The target was a DUF4878 domain-containing protein from an unclassified Paenibacillus, and the sequence used may be just one domain of it.

Target sequence: MLDGFRTIKQQKLSDDPELNSVVVSYLDDFNDIYKWSEYASDDFIAKVYMWCSGDTSESKTIDEMKALYAEISKETANITDYEINEMNKINADEYEVVVYRSWDNGSDDTAVYSMIKMDGVWKVDDRY

Starting binder, a nanobody of 112 residues: EVQLVESGGGLVQAGGSLRLSCVASGISTDSILMAWYRQPPGNERDWVATIVGSFIKYADSVKGRFTVSRDNAKNTLYLQMNSLEPEDTATYYCWDYNRNIWGQGTLVTVSS

Folding the sequences together gives this model.
Amino acid sequence: MLDGFRTIKQQKLSDDPELNSVVVSYLDDFNDIYKWSEYASDDFIAKVYMWCSGDTSESKTIDEMKALYAEISKETANITDYEINEMNKINADEYEVVVYRSWDNGSDDTAVYSMIKMDGVWKVDDRY
Amino acid sequence: EVQLVESGGGLVQAGGSLRLSCVASGISTDSILMAWYRQPPGNERDWVATIVGSFIKYADSVKGRFTVSRDNAKNTLYLQMNSLEPEDTATYYCWDYNRNIWGQGTLVTVSS
């Protein structure tokens, strides 16, 4: 692309404003685990840690998992833009969110996030 | 459109060496997290190694014997396997973290 970025378009949001806020905040903060992790479940942080490190041990604390991911993320491309294409209600406490992502290495992809409501608070809980 | 294709597998005697390749098409390997996994016959996929930029991590079972590397100009990830043991027999897969996509795999058989 000559311009290097997609313009942020109007996102295809749900009718749940708290869910929408969490999804947008997670994506806006995506490039810093110490920020995006506030919108994610501990289970999701552990999944990301395991995916990146292969470590299935339960000896690591959540803070140790964040620290390894922060080290790894210094080497990864960063999100420069995103587009929320779908927010699909599974039930009252669960949504799937389809997100198109653009990266500063010139690549793009699509991810599907599982959102789950835990104790009245929406959290990112999975990605497939 | 985006594909990962492994090659270089085969039959090798214990103590031997093989070099696996994973060629990425439709994506740049620059600044992306990639990994090697392996699936022994009848078992689950096991993590082997992760690479992104200068960060490299290996499973304990392969440390000192396997080396991961990347050639960004060729969009290729490599796995150099030395001192092979029968327990290394598996189908080897490369994996792209961001897209959660796998190659089709390449079979390595280590005979005793």

The site combined helical residues of the target (including W51, C52 and I72), strand residues (R101, W103, D109 and R127) and loops (around A77 and N105). Numbering runs sequentially along each chain, not by an antibody scheme. All structures and outcomes were computed rather than measured, so every binding effect is a prediction. Each step was made on the template, meaning the best design up to that point.

## Step 1: position 31

Changing S to G at position 31, in CDR1, was predicted to strengthen binding. The serine had rested against target T76 and A77 and made a backbone-to-backbone hydrogen bond with A77. Glycine gave up the packing but kept the bond, which suggested that a close backbone approach mattered more here than a side chain. This variant became the template.

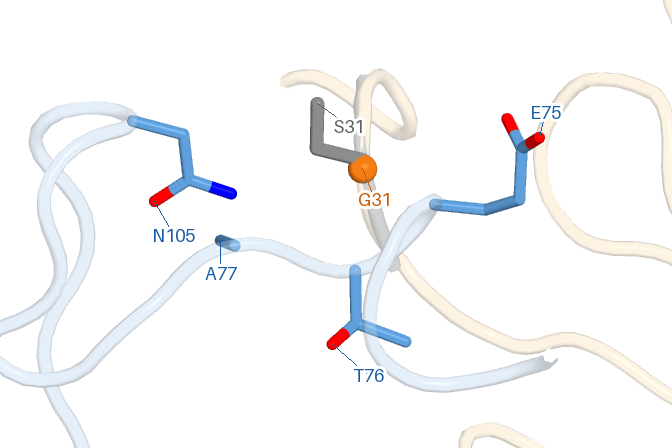
S to G at position 31 near target T76 and A77, with the old side chain in gray, the new one in orange and target residues in blue. Throughout, dashed lines are the polar contacts of just the one model drawn; the text goes by what most predictions agree on, which may be fewer bonds.

## Step 2: position 98

Introduced into the template, N to F at position 98, in CDR3, loosened modeled binding. Like the asparagine, the phenylalanine touched target W103 and hydrogen-bonded through its backbone to R101, and it added packing on target F30 and T76 and a backbone bond to R127. Elsewhere, binder S54 lost its backbone bond to target E75. The extra contacts did not add up to a better design, and the template stayed.

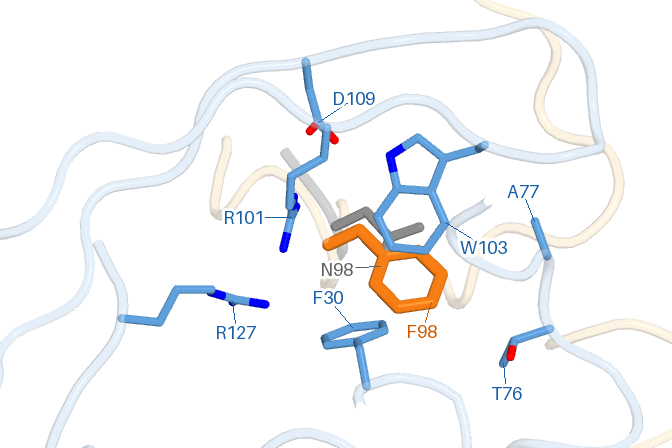
N to F at position 98, with target F30, T76, R101, W103 and R127.

## Step 3: positions 30, 53 and 55

Relative to the template, D to L at position 30, G to R at 53 and F to Y at 55 greatly weakened the predicted association. The complex could no longer be modeled reliably. In the template, binder D30 had bonded through its backbone to target N105, while in CDR2, G53 had grazed target E75 and F55 had lain on target L68 and I72. Crowding by the arginine was one possibility, but no single substitution could be blamed.

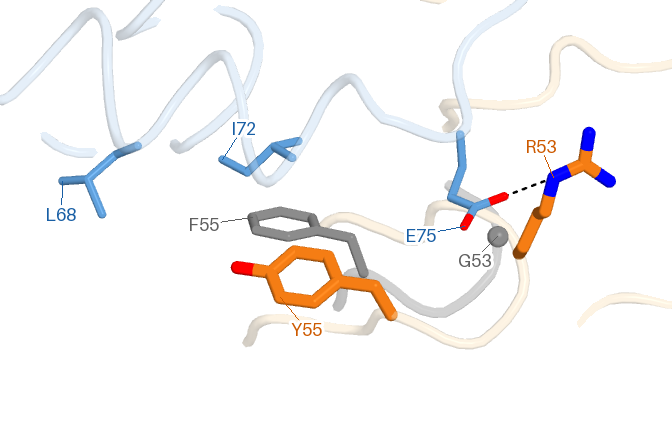
F to Y at position 55 and G to R at 53, with target L68, I72 and E75.

## Step 4: position 29

T to P at position 29, in CDR1, seemed not to matter for predicted binding. Neither residue held a lasting contact with the target, and the loop apparently tolerated proline's restricted backbone. The template was unchanged.

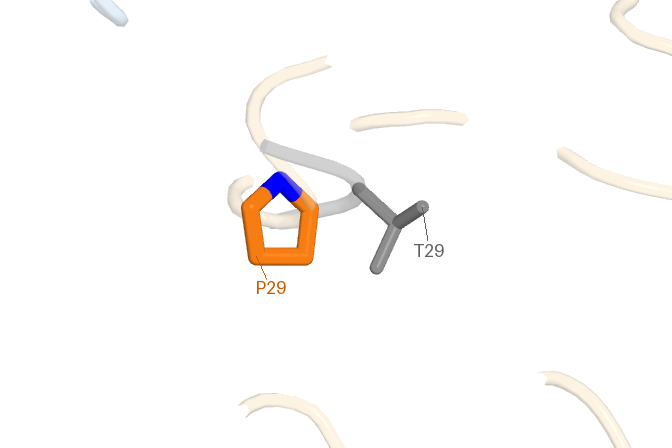
T to P at position 29, with no target residue near enough to be drawn.

## Step 5: positions 28, 97 and 98

The variant with S to L at position 28, Y to F at 97 and N to F at 98 showed a loss in computed affinity. CDR1 position 28 stayed out of regular contact. In CDR3, F97 still lay on target W51 and C52 but traded packing on R127 for Y69, and F98 sat as in step 2. Losses appeared elsewhere, between binder D30 and target N105, binder F55 and target L68, and binder R99 and target D108. These may have outweighed the new packing, and the set was dropped.

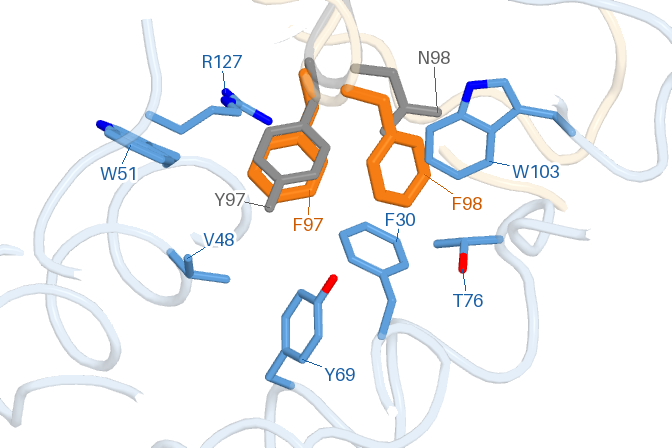
N to F at position 98 and Y to F at 97, with target F30, W51, Y69, W103 and R127.

## Step 6: position 97

On its own, Y to F at position 97 was predicted to leave binding about the same. The ring still met target W51 and C52, and the backbone still bonded to R127, although packing on that arginine was gone. The hydroxyl thus appeared dispensable. The template kept its tyrosine.

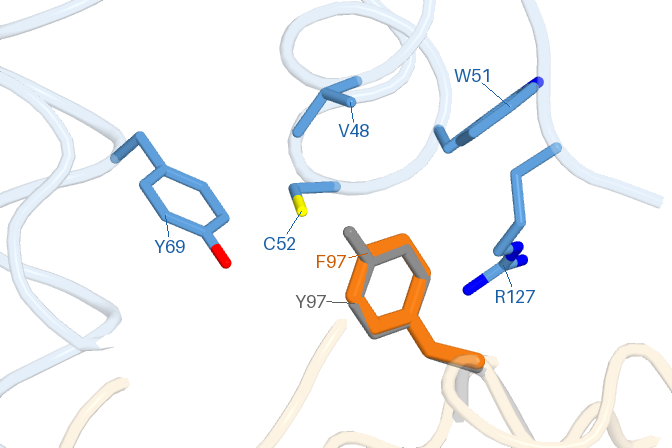
Y to F at position 97, with target W51, C52, Y69 and R127.

## Step 7: position 52

Built into the template, V to I at position 52, in CDR2, loosened modeled binding. Both side chains leaned on target E75 and T76, so the contacts did not explain the result. The space may simply have been too snug for another carbon, and valine stayed.

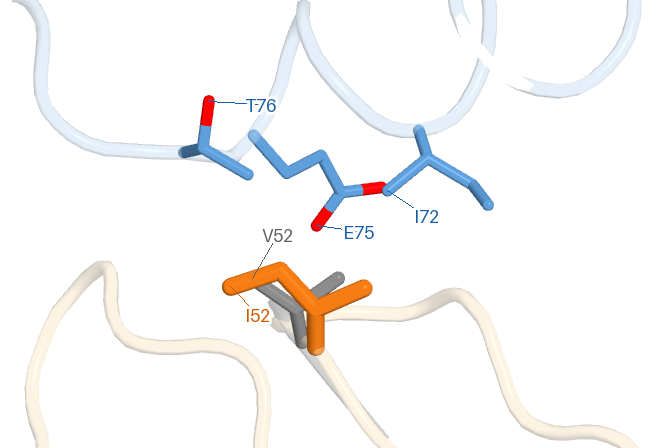
V to I at position 52, with target I72, E75 and T76.

## Step 8: positions 52, 95 and 98

Compared with the template, V to I at position 52, W to K at 95 and N to Y at 98 sharply weakened the predicted association. No credible bound arrangement emerged. The isoleucine had already been unfavorable alone, and lysine replaced a CDR3 ring that had packed against target W51 with a flexible, charged chain. Either that or the bulkier residue at 98 could have deepened the loss.

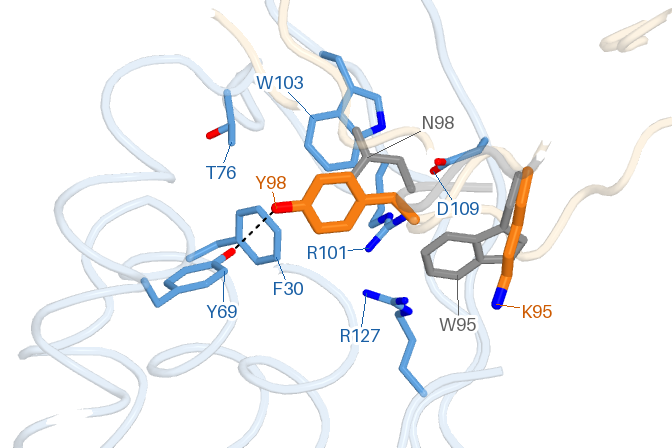
N to Y at position 98 and W to K at 95, with target F30, Y69, R101, W103 and R127.

## Step 9: position 30

D to N at position 30, in CDR1, appeared to make little difference to predicted binding. The hydrogen bond to target N105 came from the backbone and survived, so the negative charge seemed unnecessary. The template kept its aspartate.

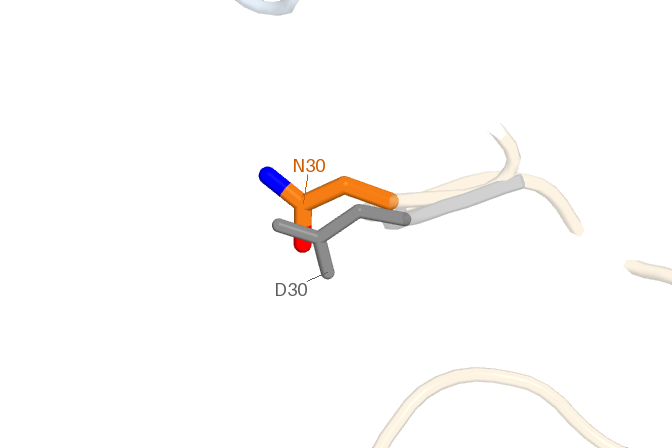
D to N at position 30, with no target residue close enough to appear.

## Step 10: position 57

K to R at position 57, in CDR2, gave essentially no change in computed affinity. Lysine had touched target S53 and hydrogen-bonded to its backbone, whereas arginine only brushed target E71. The S53 contact therefore seemed to contribute little, and lysine stayed.

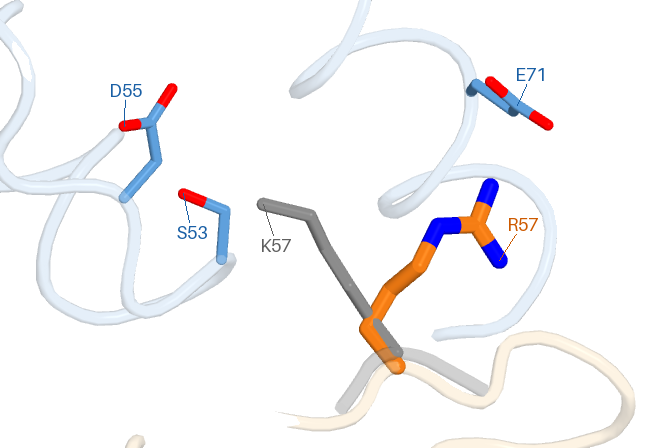
K to R at position 57, with target S53, D55 and E71.

## Step 11: position 33

Changing L to N at position 33, in CDR1, was predicted to weaken binding severely. Leucine had packed against target C52, and with asparagine the binder found no dependable placement. A polar amide probably could not repay the cost of shedding water at this nonpolar spot.

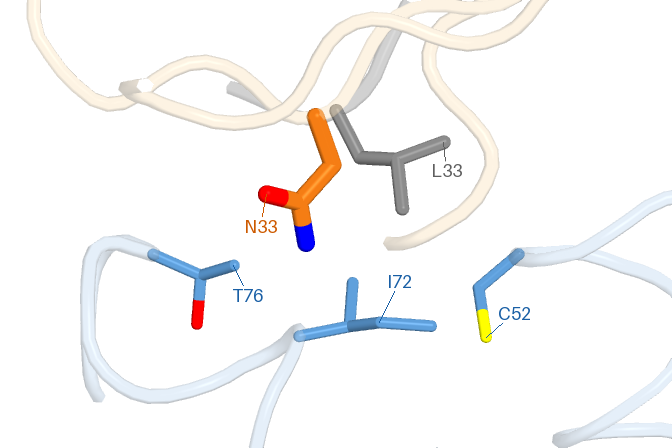
L to N at position 33, with target C52, I72 and T76.

## Step 12: position 31

Placed in the template, G to L at position 31 greatly loosened modeled binding. Glycine had made the backbone bond to target A77, while the leucine variant gave no trustworthy complex. Together with step 1, this suggested little room for a side chain against that target loop.

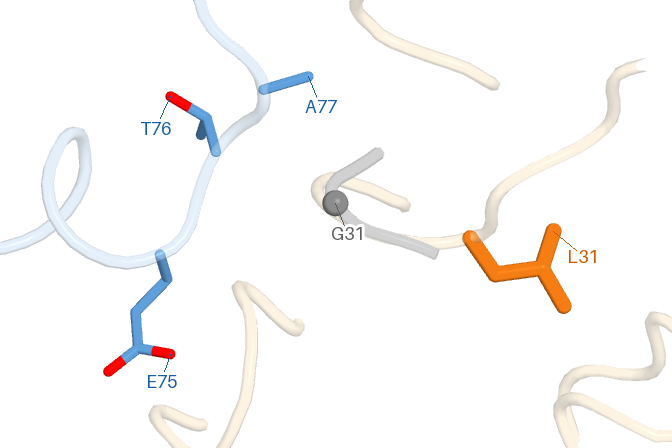
G to L at position 31, with the variant laid onto the template's pose beside target E75, T76 and A77.

## Step 13: positions 29, 97 and 98

Relative to the template, T to P at position 29, Y to F at 97 and N to F at 98 strengthened the predicted association. P29 stayed off the target, F97 lay on target W51, C52 and Y69, and F98 on target F30, T76 and W103. Binder S28 now reached target N105, and binder L33 moved from target C52 to I72 and T76, although the binder's hydrogen bonds from the S54 backbone to target E75 and from R99 to target D108 were lost.

None of these substitutions had helped alone, and the same phenylalanines had fared worse alongside L28. Proline may have shaped CDR1 to suit the new CDR3 packing, but the gain belonged to the combination, which became the template.

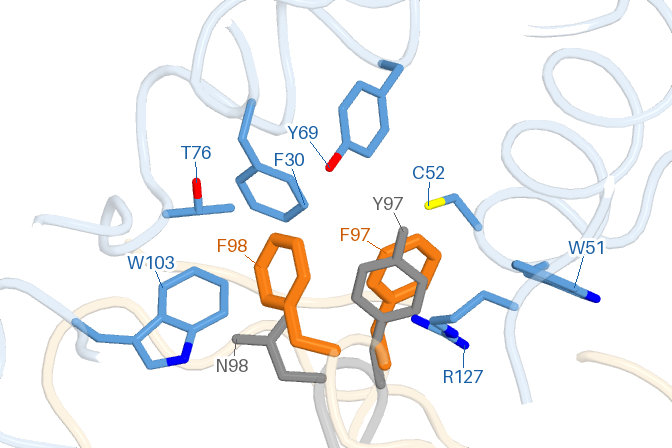
Y to F at position 97 and N to F at 98, with target F30, W51, Y69, T76 and W103.

## Step 14: positions 30, 31 and 50

Together, D to Y at position 30, G to D at 31 and T to I at 50 seemed to hurt predicted binding. Y30 lost the hold on target N105 and only skimmed E75. D31 kept the backbone bond to target A77 and gained contacts with T76 and N105, but brought its negative charge near target D104. In CDR2, I50 packed on target C52, where threonine had hydrogen-bonded to the backbone. Repulsion and a disturbed CDR1 were plausible causes, though neither was isolated, and the template stayed.

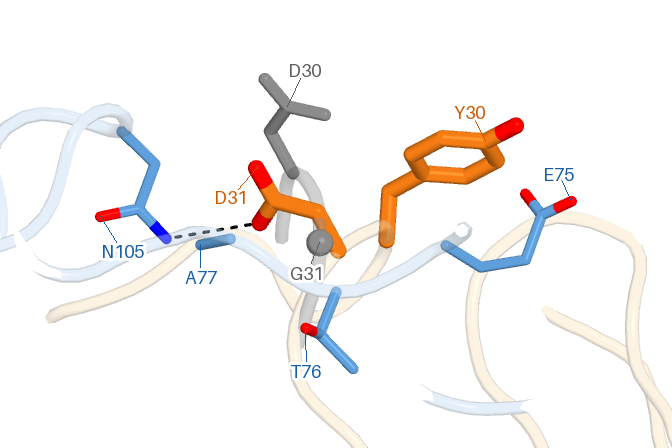
G to D at position 31 and D to Y at 30, with target E75, T76, A77 and N105.

## Step 15: position 98

F to H at position 98 produced a large loss in computed affinity. Histidine still touched target T76 and W103, but lost the packing on F30 and the backbone bond to R127. Binder L33 also slipped from target I72 and T76 back to C52. In this template, the smaller, more polar ring apparently could not support the arrangement reached in step 13.

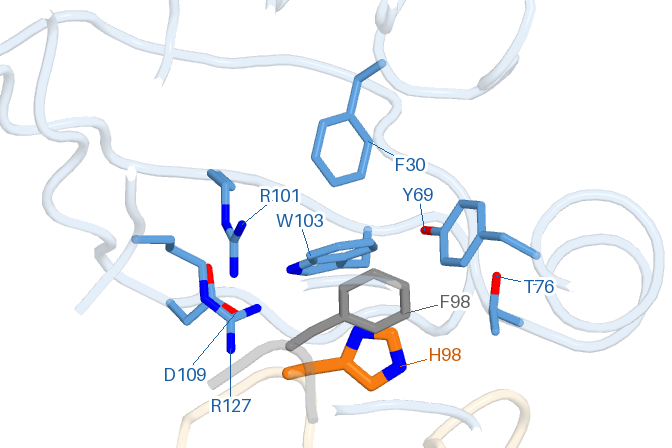
F to H at position 98, with target F30, T76, W103 and R127.

## Step 16: position 99

R to L at position 99, in CDR3, was predicted to weaken binding greatly. Arginine had both packed against target D109 and formed a salt bridge with it. Leucine kept only the packing, which pointed to the charge pair as the valuable part.

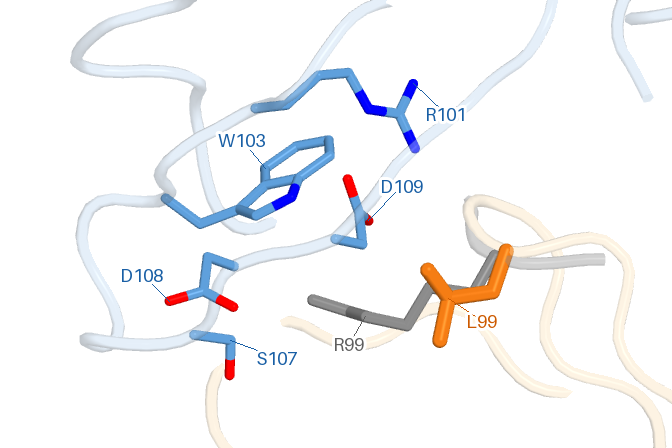
R to L at position 99, with target S107, D108 and D109.

## Step 17: position 50

Introduced into the template, T to L at position 50 tightened modeled binding. Threonine's hydrogen bond to the backbone of target C52 gave way to packing on both C52 and I72, and framework W47 replaced binder Y37 in bonding to the backbone of target W51. Leucine probably filled this nonpolar space better. Isoleucine had reached only C52 in step 14, though its companion substitutions prevented a fair comparison. The leucine was kept.

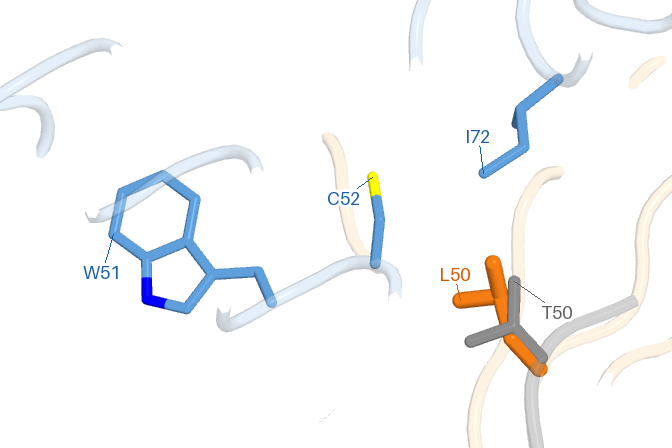
T to L at position 50, with target W51, C52 and I72.

## What the predictions favor

The best design overall carried T to P at position 29, S to G at 31, T to L at 50, Y to F at 97 and N to F at 98. It was predicted to bind far better than the starting nanobody, with a confidently modeled interface.

Final sequence: EVQLVESGGGLVQAGGSLRLSCVASGISPDGILMAWYRQPPGNERDWVALIVGSFIKYADSVKGRFTVSRDNAKNTLYLQMNSLEPEDTATYYCWDFFRNIWGQGTLVTVSS

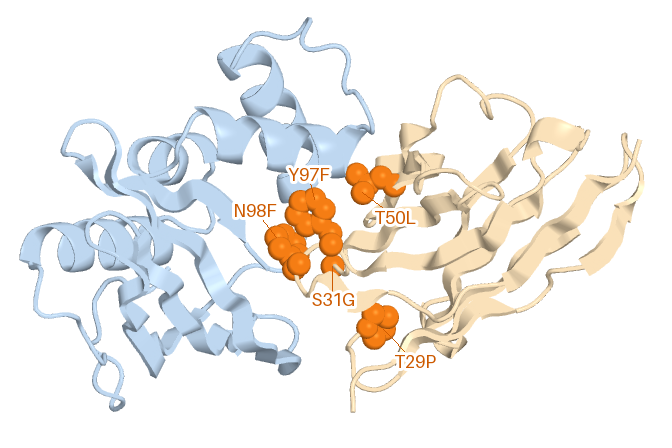
The whole final complex, with the target in pale blue, the binder in pale orange and side chains that differ from the start as orange spheres.

The predictions favored nonpolar side chains over the target's helices: leucines at binder positions 33 and 50 around target C52, I72 and T76, and valine rather than isoleucine at 52. Binder W47, F55 and W95 also lined this surface, though none was varied alone. In CDR3, the models favored an aromatic ring at 97 against target W51, phenylalanine at 98 against target F30 and W103 when accompanied by P29 and F97, and arginine at 99 paired with target D109. Glycine best suited position 31, whose backbone met target A77, while positions 30 and 57 tolerated conservative substitutions.

The changes to avoid, by these predictions, were bulk at 31, a polar amide at 33, histidine in place of F98 and loss of the positive charge at 99.